The starting design is a nanobody of 122 residues, and the model cannot settle on how it sits against its target, the pyocin activator protein PrtN from Pseudomonadota. All structures and binding outcomes here come from computation, with no lab measurements behind them.

Target: MECTTLKTVFLLMAQYDARAVIPIEWVARDFFSHLTADNLVRKISAGAIALPLVRMEDSVRSAKGISLLDLAAYIDRRVEAARKECRQLTGQGGR

Starting design: DVQLVESGGGSVQAGGSLRLSCAASGRTSSIWIMAWFRQAPGKEREFVVAISPSSGDTSYADSVKGRFTISVDNAKDTVYLQMNSLKPEDTAVYYCAALGKDYDPVKLFSYWGLGTQVTVSS

Computed backbone of the complex, before any changes:
Amino acid sequence: MECTTLKTVFLLMAQYDARAVIPIEWVARDFFSHLTADNLVRKISAGAIALPLVRMEDSVRSAKGISLLDLAAYIDRRVEAARKECRQLTGQGGR
Amino acid sequence: DVQLVESGGGSVQAGGSLRLSCAASGRTSSIWIMAWFRQAPGKEREFVVAISPSSGDTSYADSVKGRFTISVDNAKDTVYLQMNSLKPEDTAVYYCAALGKDYDPVKLFSYWGLGTQVTVSS
């Protein structure tokens, strides 16, 4: 069932008023509070954070953001990685 | 292509109820999410509610939770918005929107109706 991905999409829609592309400044503020927006862009551009960066123009000065759908998928991947780590640390097998 | 037609708008006193409909036609099997947005004069469009026709999952804006209920009739490719306990601040043009498999990553919702006016007087 694809409910997990859709549930995250629906939560982000409520949070961001169903904006298709979330400004990079908001993504940094809300999900990468340890980074500035510029640091987030640099990490994405270097491949350290697996999020496609949307540039509204072909200019380095262009407004930048993250697709709401791509952000939802990223959150789901991070949550699943965290769940796997939790099971490993607590010895819960039986995935 | 998908076509969306809203209906059911009108005028009502505060505390009253209205039921909006949005009938979808065309390539409706490609629709993943249907939603309602609204725009009051002089304000930006705002999200109201979304539903997944296949799973029934919903997401409501905080301002309408507990007062509005969305539902879908998949046989008619129609979503309904039951609006109860209406307030003057709910006054707006209400737009139906759809997200499908051919979505534009820059625009989340690619298909929009023309809107239906809802007016709530005190």
């Amino acid at each position: 069932m694809e409910c997990t991905t859709l549930k995250t999409v629906f939560l982000l829609m409520a949070q961001y008023d169903a904006r298709a592309v979330i400004p990079i400044e908001w993504v940094a503020r809300d999900f990468f509070s340890h980074l500035t927006a510029d640091n987030l862009v640099r990490k994405i551009s270097a491949g350290a954070i697996a999020l496609p960066l949307v540039r509204m123009e072909d200019s380095v000065r262009s407004a930048k953001g993250i697709s709401l759908l791509d952000l939802a998928a990223y959150i789901d991947r991070r949550v699943e990685a965290a769940r796997k780590e939790c099971r490993q640390l607590t010895g819960q097998g039986g995935r | 292509d998908v076509q969306l037609v809203e209906s059911g708008g009108g005028s009502v006193q505060a505390g009253g109820s209205l039921r909006l409909s949005c009938a979808a036609s065309g390539r409706t099997s490609s629709i993943w999410i249907m939603a309602w947005f609204r725009q009051a004069p002089g304000k930006e469009r705002e999200f109201v509610v979304a539903i997944s026709p296949s799973s029934g999952d919903t997401s409501y804006a905080d301002s309408v939770k507990g007062r509005f209920t969305i539902s879908v009739d998949n046989a008619k490719d129609t979503v309904y918005l039951q609006m109860n306990s209406l307030k003057p601040e709910d006054t707006a043009v209400y737009y139906c929107a759809a997200l499908g498999k051919d979505y534009d990553p820059v625009k989340l919702f690619s298909y929009w109706g023309l809107g239906t006016q809802v007016t709530v007087s005190s």

Residues are numbered sequentially along each chain, not by an antibody scheme. Every replacement is in the binder, and each design is built from and compared with the working design, the best so far.

For the V106R variant, changed in CDR3, the interface is predicted to bind about the same. The long arginine only grazes target A20, and the starting design stays in place.

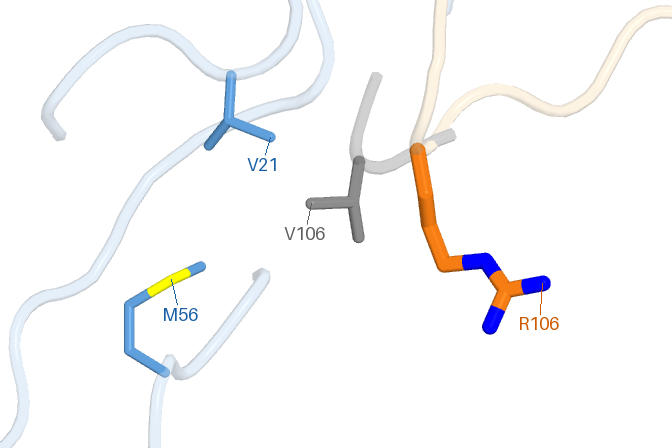
V106R near target V21 and M56, with the old side chain gray, the new one orange and target residues blue, as in all close-ups. In every panel, a dashed line is a polar contact in that particular model; the text follows the consensus of the predictions, so the two can differ.

According to the structural model, S52I+S59G in CDR2 decreases binding. One serine becomes bulky and hydrophobic while the other loses its side chain. The binder still has no reliable placement, so contacts cannot explain the decline.

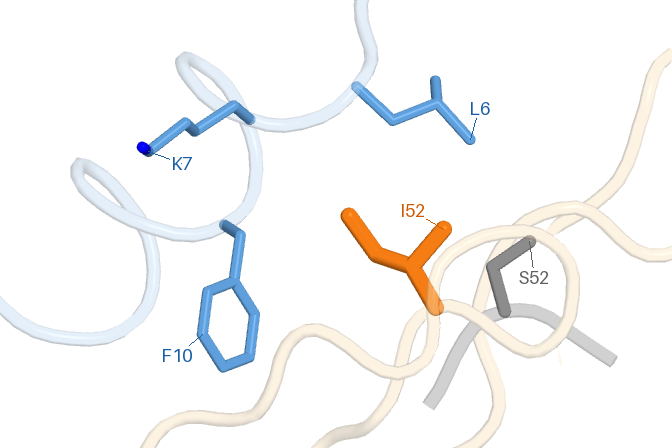
S52I, with target L6, K7 and F10.

With D57W+L108W, the predicted affinity declines. Tryptophans in CDR2 and CDR3 offer plenty of nonpolar surface, yet the docking remains unresolved and gives no clue to the cause.

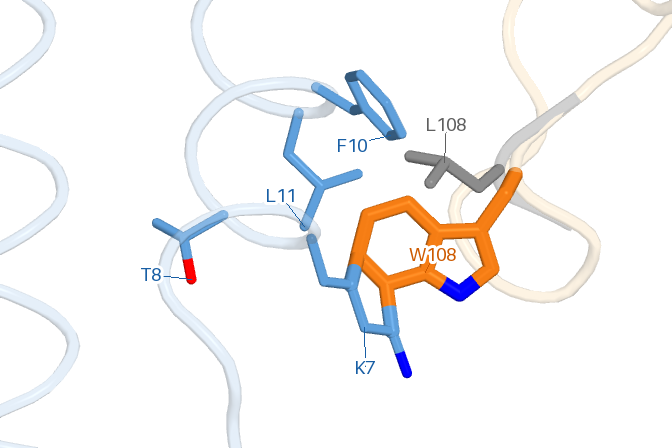
L108W, with the old binder laid onto the new pose beside target K7, T8, F10 and L11.

The D57E+S59V variant is predicted to bind far better, and CDR2 now settles against a target helix. E57 rests on target L6, and V59 on target F10. Glutamate reaches farther than aspartate, and valine offers an aromatic ring a nonpolar partner, so either could help. Both are carried into the working design.

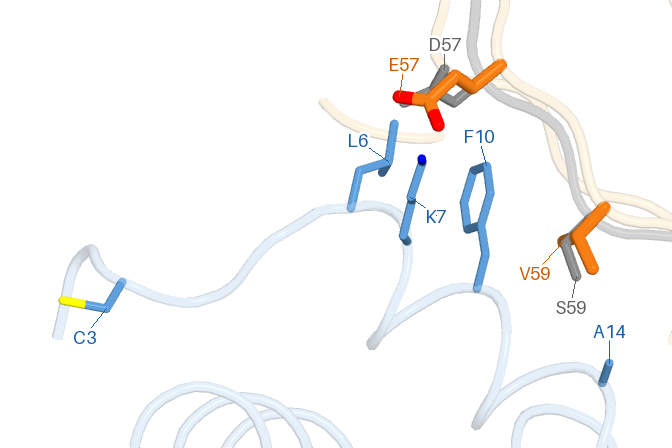
D57E+S59V, with target C3, L6, K7, F10 and A14.

In the model, S52N decreases binding. Asparagine touches target L6 just as serine does, while binder E57 gains target F10 and binder L99 gains target L69. A larger polar group may be awkward beside leucine, though the contacts show no clear penalty.

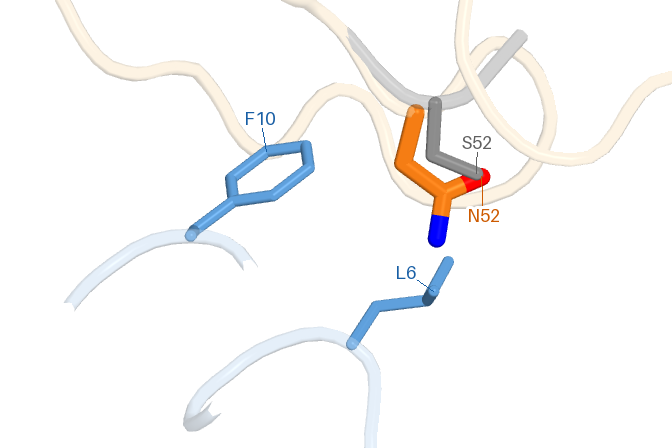
S52N, with target L6 and F10.

For T58V+V59S in CDR2, the predicted affinity falls sharply. Position 58 only brushes target F10 with either side chain. S59 keeps touching F10 and adds a hydrogen bond to its backbone, while binder S52 and E57 also meet it. Losing valine's nonpolar surface may outweigh these gains, but T58V could share the blame.

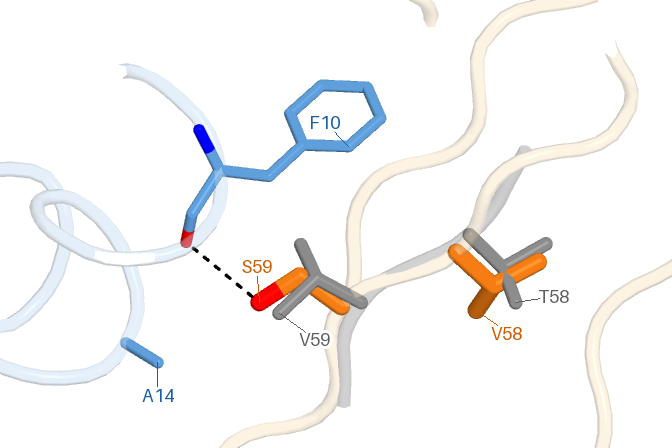
T58V+V59S, with target F10 and A14.

The G100E+D102P variant is expected to bind better. Neither CDR3 position holds a lasting contact with the target, before or after, so the interface does not explain the gain. Removing a glycine and adding a proline might stiffen the loop in a useful shape. The working design takes both.

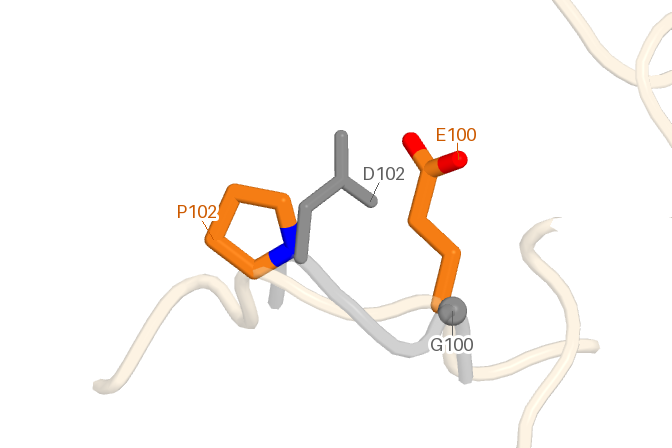
G100E+D102P, with no target residue close enough to draw.

According to the model, S52D+V59S greatly decreases binding. D52 leaves target L6 for F10 and a salt bridge with target K7, and S59 again bonds to the F10 backbone. Meanwhile binder W32, I33 and E57 all lose L6, with W32 moving to target V9. The new polar links appear to be poor compensation for that nonpolar contact.

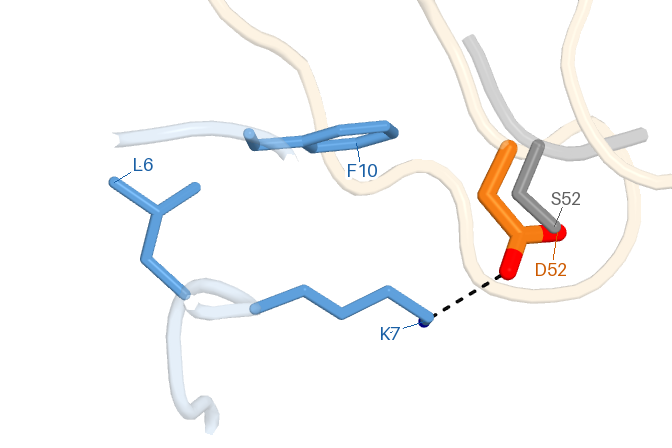
S52D, with target L6, K7 and F10.

With L108Y, the predicted affinity improves. This CDR3 leucine lies against target M13, A18, A20, L68 and L69. Tyrosine gives up L68, keeps the rest, reaches target R19 and hydrogen-bonds to the backbone of A18. A broad ring with a polar tip seems well suited to a spot where nonpolar side chains meet accessible loop backbone. Y108 joins the working design.

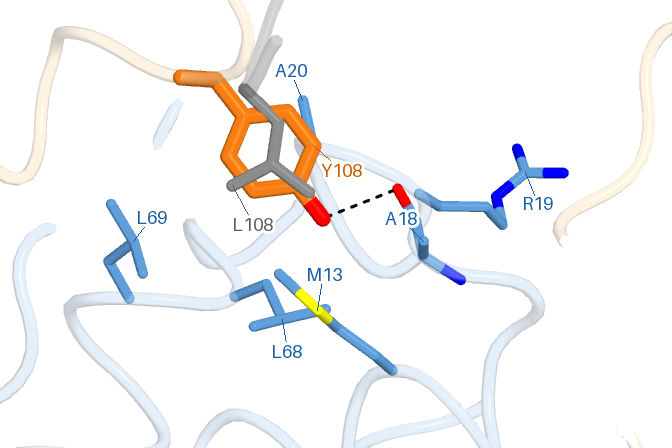
L108Y, with target M13, A18, R19, A20, L68 and L69.

For Y108V, the modelled interface binds far worse. Valine retains only target A20 and loses the hydrogen bond, although binder F47 picks up target A14. It is probably too short to span the patch between target M13 and L69, as both leucine and tyrosine do.

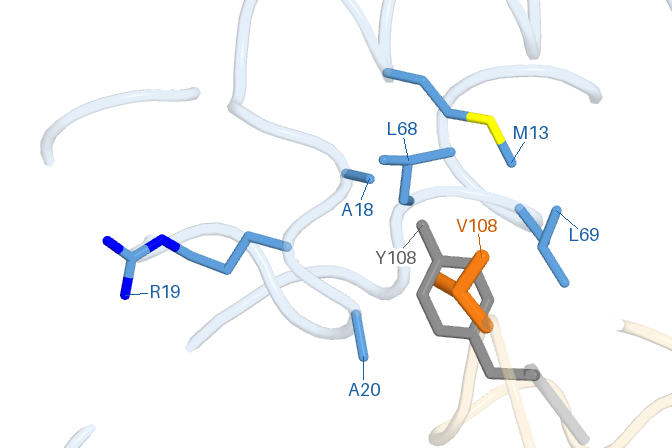
Y108V, with target M13, A18, R19, A20, L68 and L69.

The model has I33G+Y108W strongly decreasing binding, and the binder no longer docks reliably. Glycine removes the CDR1 side chain that covers target L6 and F10, while tryptophan is bulkier than tyrosine and lacks its hydroxyl. Either could be responsible.

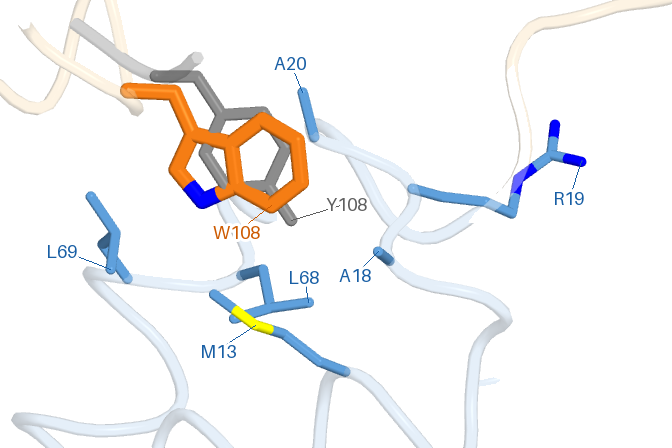
Y108W, with target M13, A18, R19, A20, L68 and L69.

With Y103S+D104P in CDR3, the computed affinity declines. Y103 leans on target L69 and D104 skims it, but neither replacement keeps a stable contact. Binder V106 moves onto L69, while Y108 loses target M13, suggesting that the disturbance spreads along the loop.

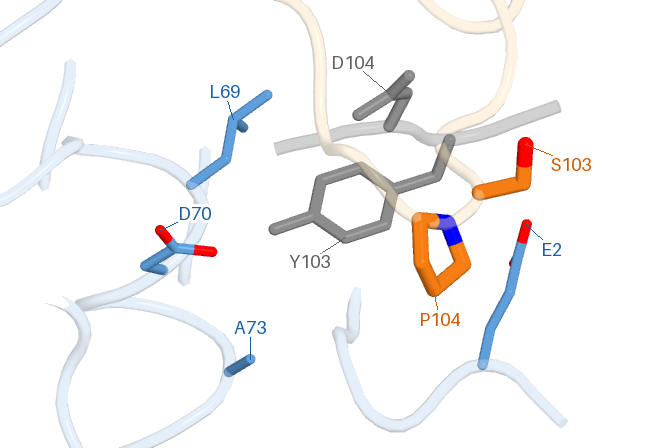
Y103S+D104P, with target E2, L69, D70 and A73.

The A50V+Y103D variant is predicted to bind far worse, and its placement becomes uncertain. A50 in CDR2 sits against target F10, where valine may be too large. Aspartate at 103 swaps the ring on target L69 for a negative charge, possibly unwelcome near target D70. The two effects cannot be separated.

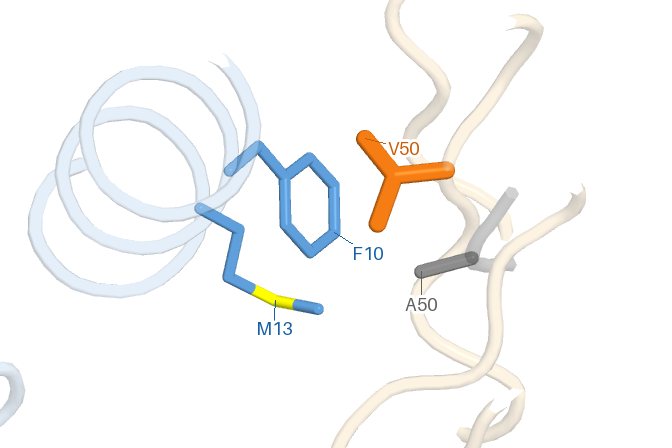
A50V, with target F10 and M13.

According to the model, W32E+V59S decreases binding. W32 in CDR1 lies across target E2 and L6, whereas glutamate hardly reaches L6. S59 repeats its bond to the F10 backbone and binder S52 and E57 gain F10, but binder E46 comes close to the like-charged target D17. Lost nonpolar cover and repulsion may both contribute.

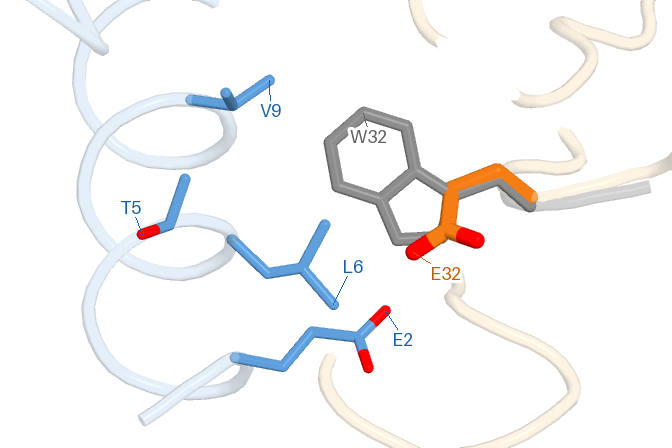
W32E, with target E2, T5, L6 and V9.

For P105V+F109L, the predicted affinity drops steeply, leaving no dependable binding geometry. In the working design, P105 rests on target D70 and F109 on target M13. The pair removes both a constraint on CDR3 and an aromatic partner for methionine, and either might matter.

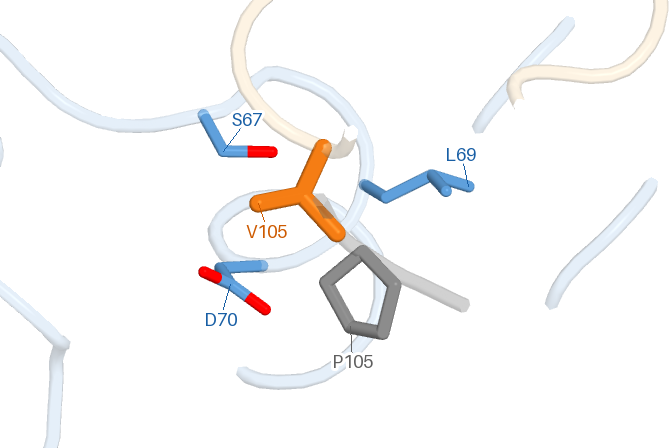
P105V, with target S67, L69 and D70.

The V59L+L99V variant is expected to bind far worse, again without a settled position. V59 touches target F10 directly, while L99 in CDR3 only grazes target M13. Both positions stay hydrophobic, so shape is the likelier issue, whether crowding at F10 or altered support for CDR3.

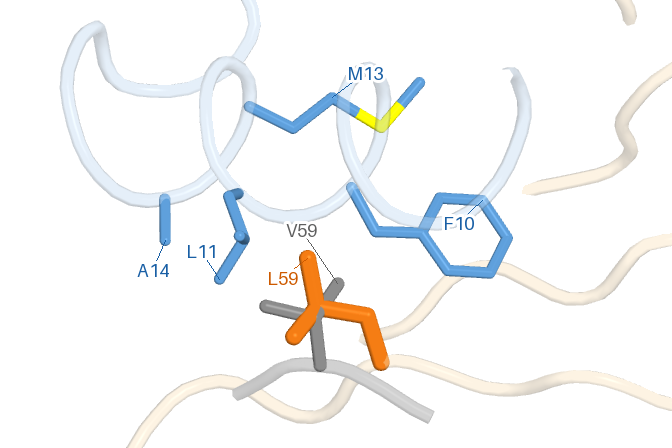
V59L, with target F10, L11, M13 and A14.

In the model, I33Y+I51M greatly decreases binding, and the docking becomes unclear. I33 fits against target L6 and F10, while I51 in CDR2 is at the fringe of F10. Tyrosine may be too big for that space, although methionine's part is not isolated.

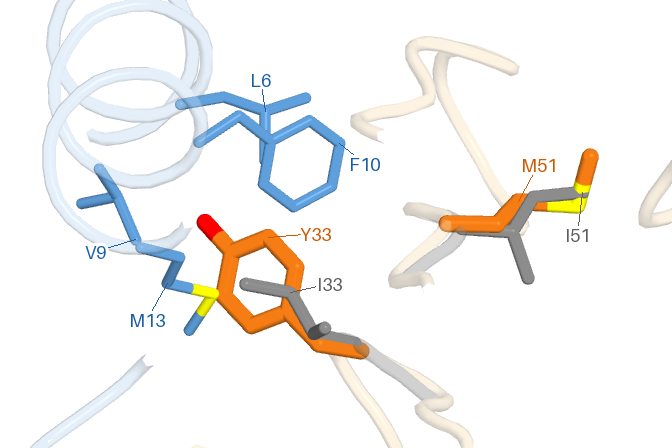
I33Y+I51M laid onto the earlier design's pose, with target L6, V9, F10 and M13.

With I33V, the predicted affinity holds roughly steady. The shorter side chain lets go of target L6 but keeps F10, suggesting that F10 is the more important partner here. The working design keeps isoleucine.

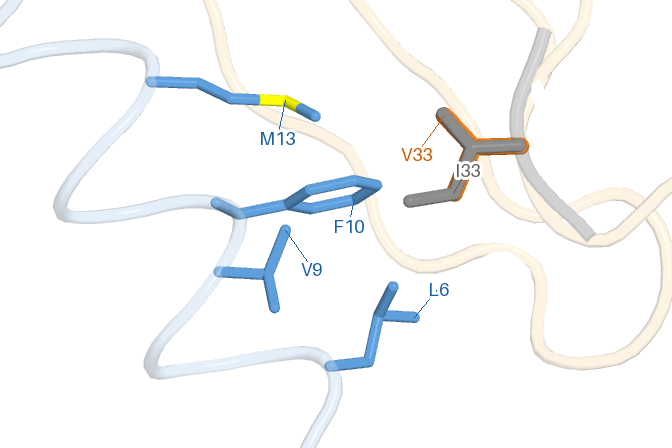
I33V, with target L6, V9, F10 and M13.

For I51M+E57W, the interface is predicted to bind worse. Position 51 still only brushes target F10. E57 by now touches target L6 and K7 and forms a salt bridge with K7; tryptophan touches K7 and F10 but cannot pair with the charge. Binder V59 gains target A14 and L99 gains target L69, but A50 loses F10, and framework F47 loses target M13 and its backbone hydrogen bond to target D17. The missing salt bridge and shifted seating are both plausible causes.

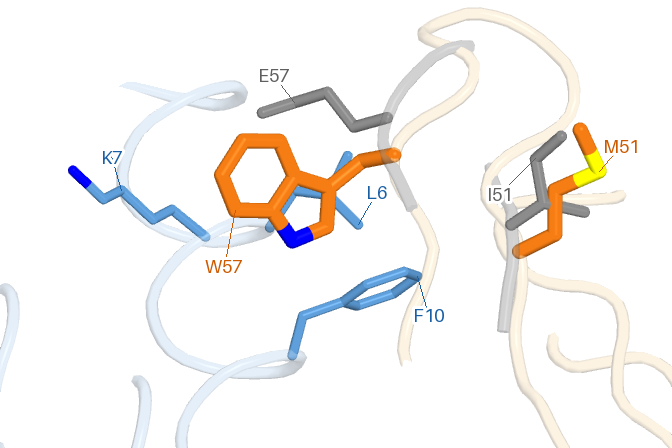
I51M+E57W, with target L6, K7 and F10.

The best design overall carries D57E+S59V+G100E+D102P+L108Y. It is predicted to bind far better than the start, with moderate confidence in the modelled interface.

Final design: DVQLVESGGGSVQAGGSLRLSCAASGRTSSIWIMAWFRQAPGKEREFVVAISPSSGETVYADSVKGRFTISVDNAKDTVYLQMNSLKPEDTAVYYCAALEKPYDPVKYFSYWGLGTQVTVSS

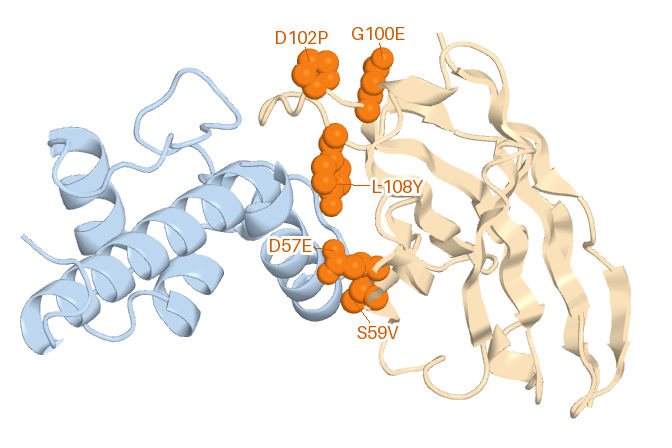
The final complex, with the target pale blue, the binder pale orange and side chains that differ from the start shown as orange spheres.

The predictions favor a closely fitted, largely nonpolar cover for the target helix bearing L6, F10 and M13. Binder W32 lies over L6, and target F10 is met by small or branched side chains: isoleucine or valine at 33, alanine at 50 and valine at 59. Serine is preferred to asparagine at 52, and glutamate at 57 complements target K7. Framework F37 and F47 meet the following target loop at A18, with F47 also reaching M13 and D17.

In CDR3, the clearest preference is tyrosine at 108, which spans target M13, the A18 to A20 loop and L69 while bonding to the backbone. Y103, P105 and F109 meet target L69, D70 and M13 respectively, and the E100 and P102 pair is favored without steady contact.

The predictions argue against a short side chain like valine at 108. More tentatively, since those replacements come in pairs, they also disfavor extra bulk around target F10, removing the binder's aromatic rings, and trading nonpolar contact for polar groups, even when a new hydrogen bond or salt bridge forms.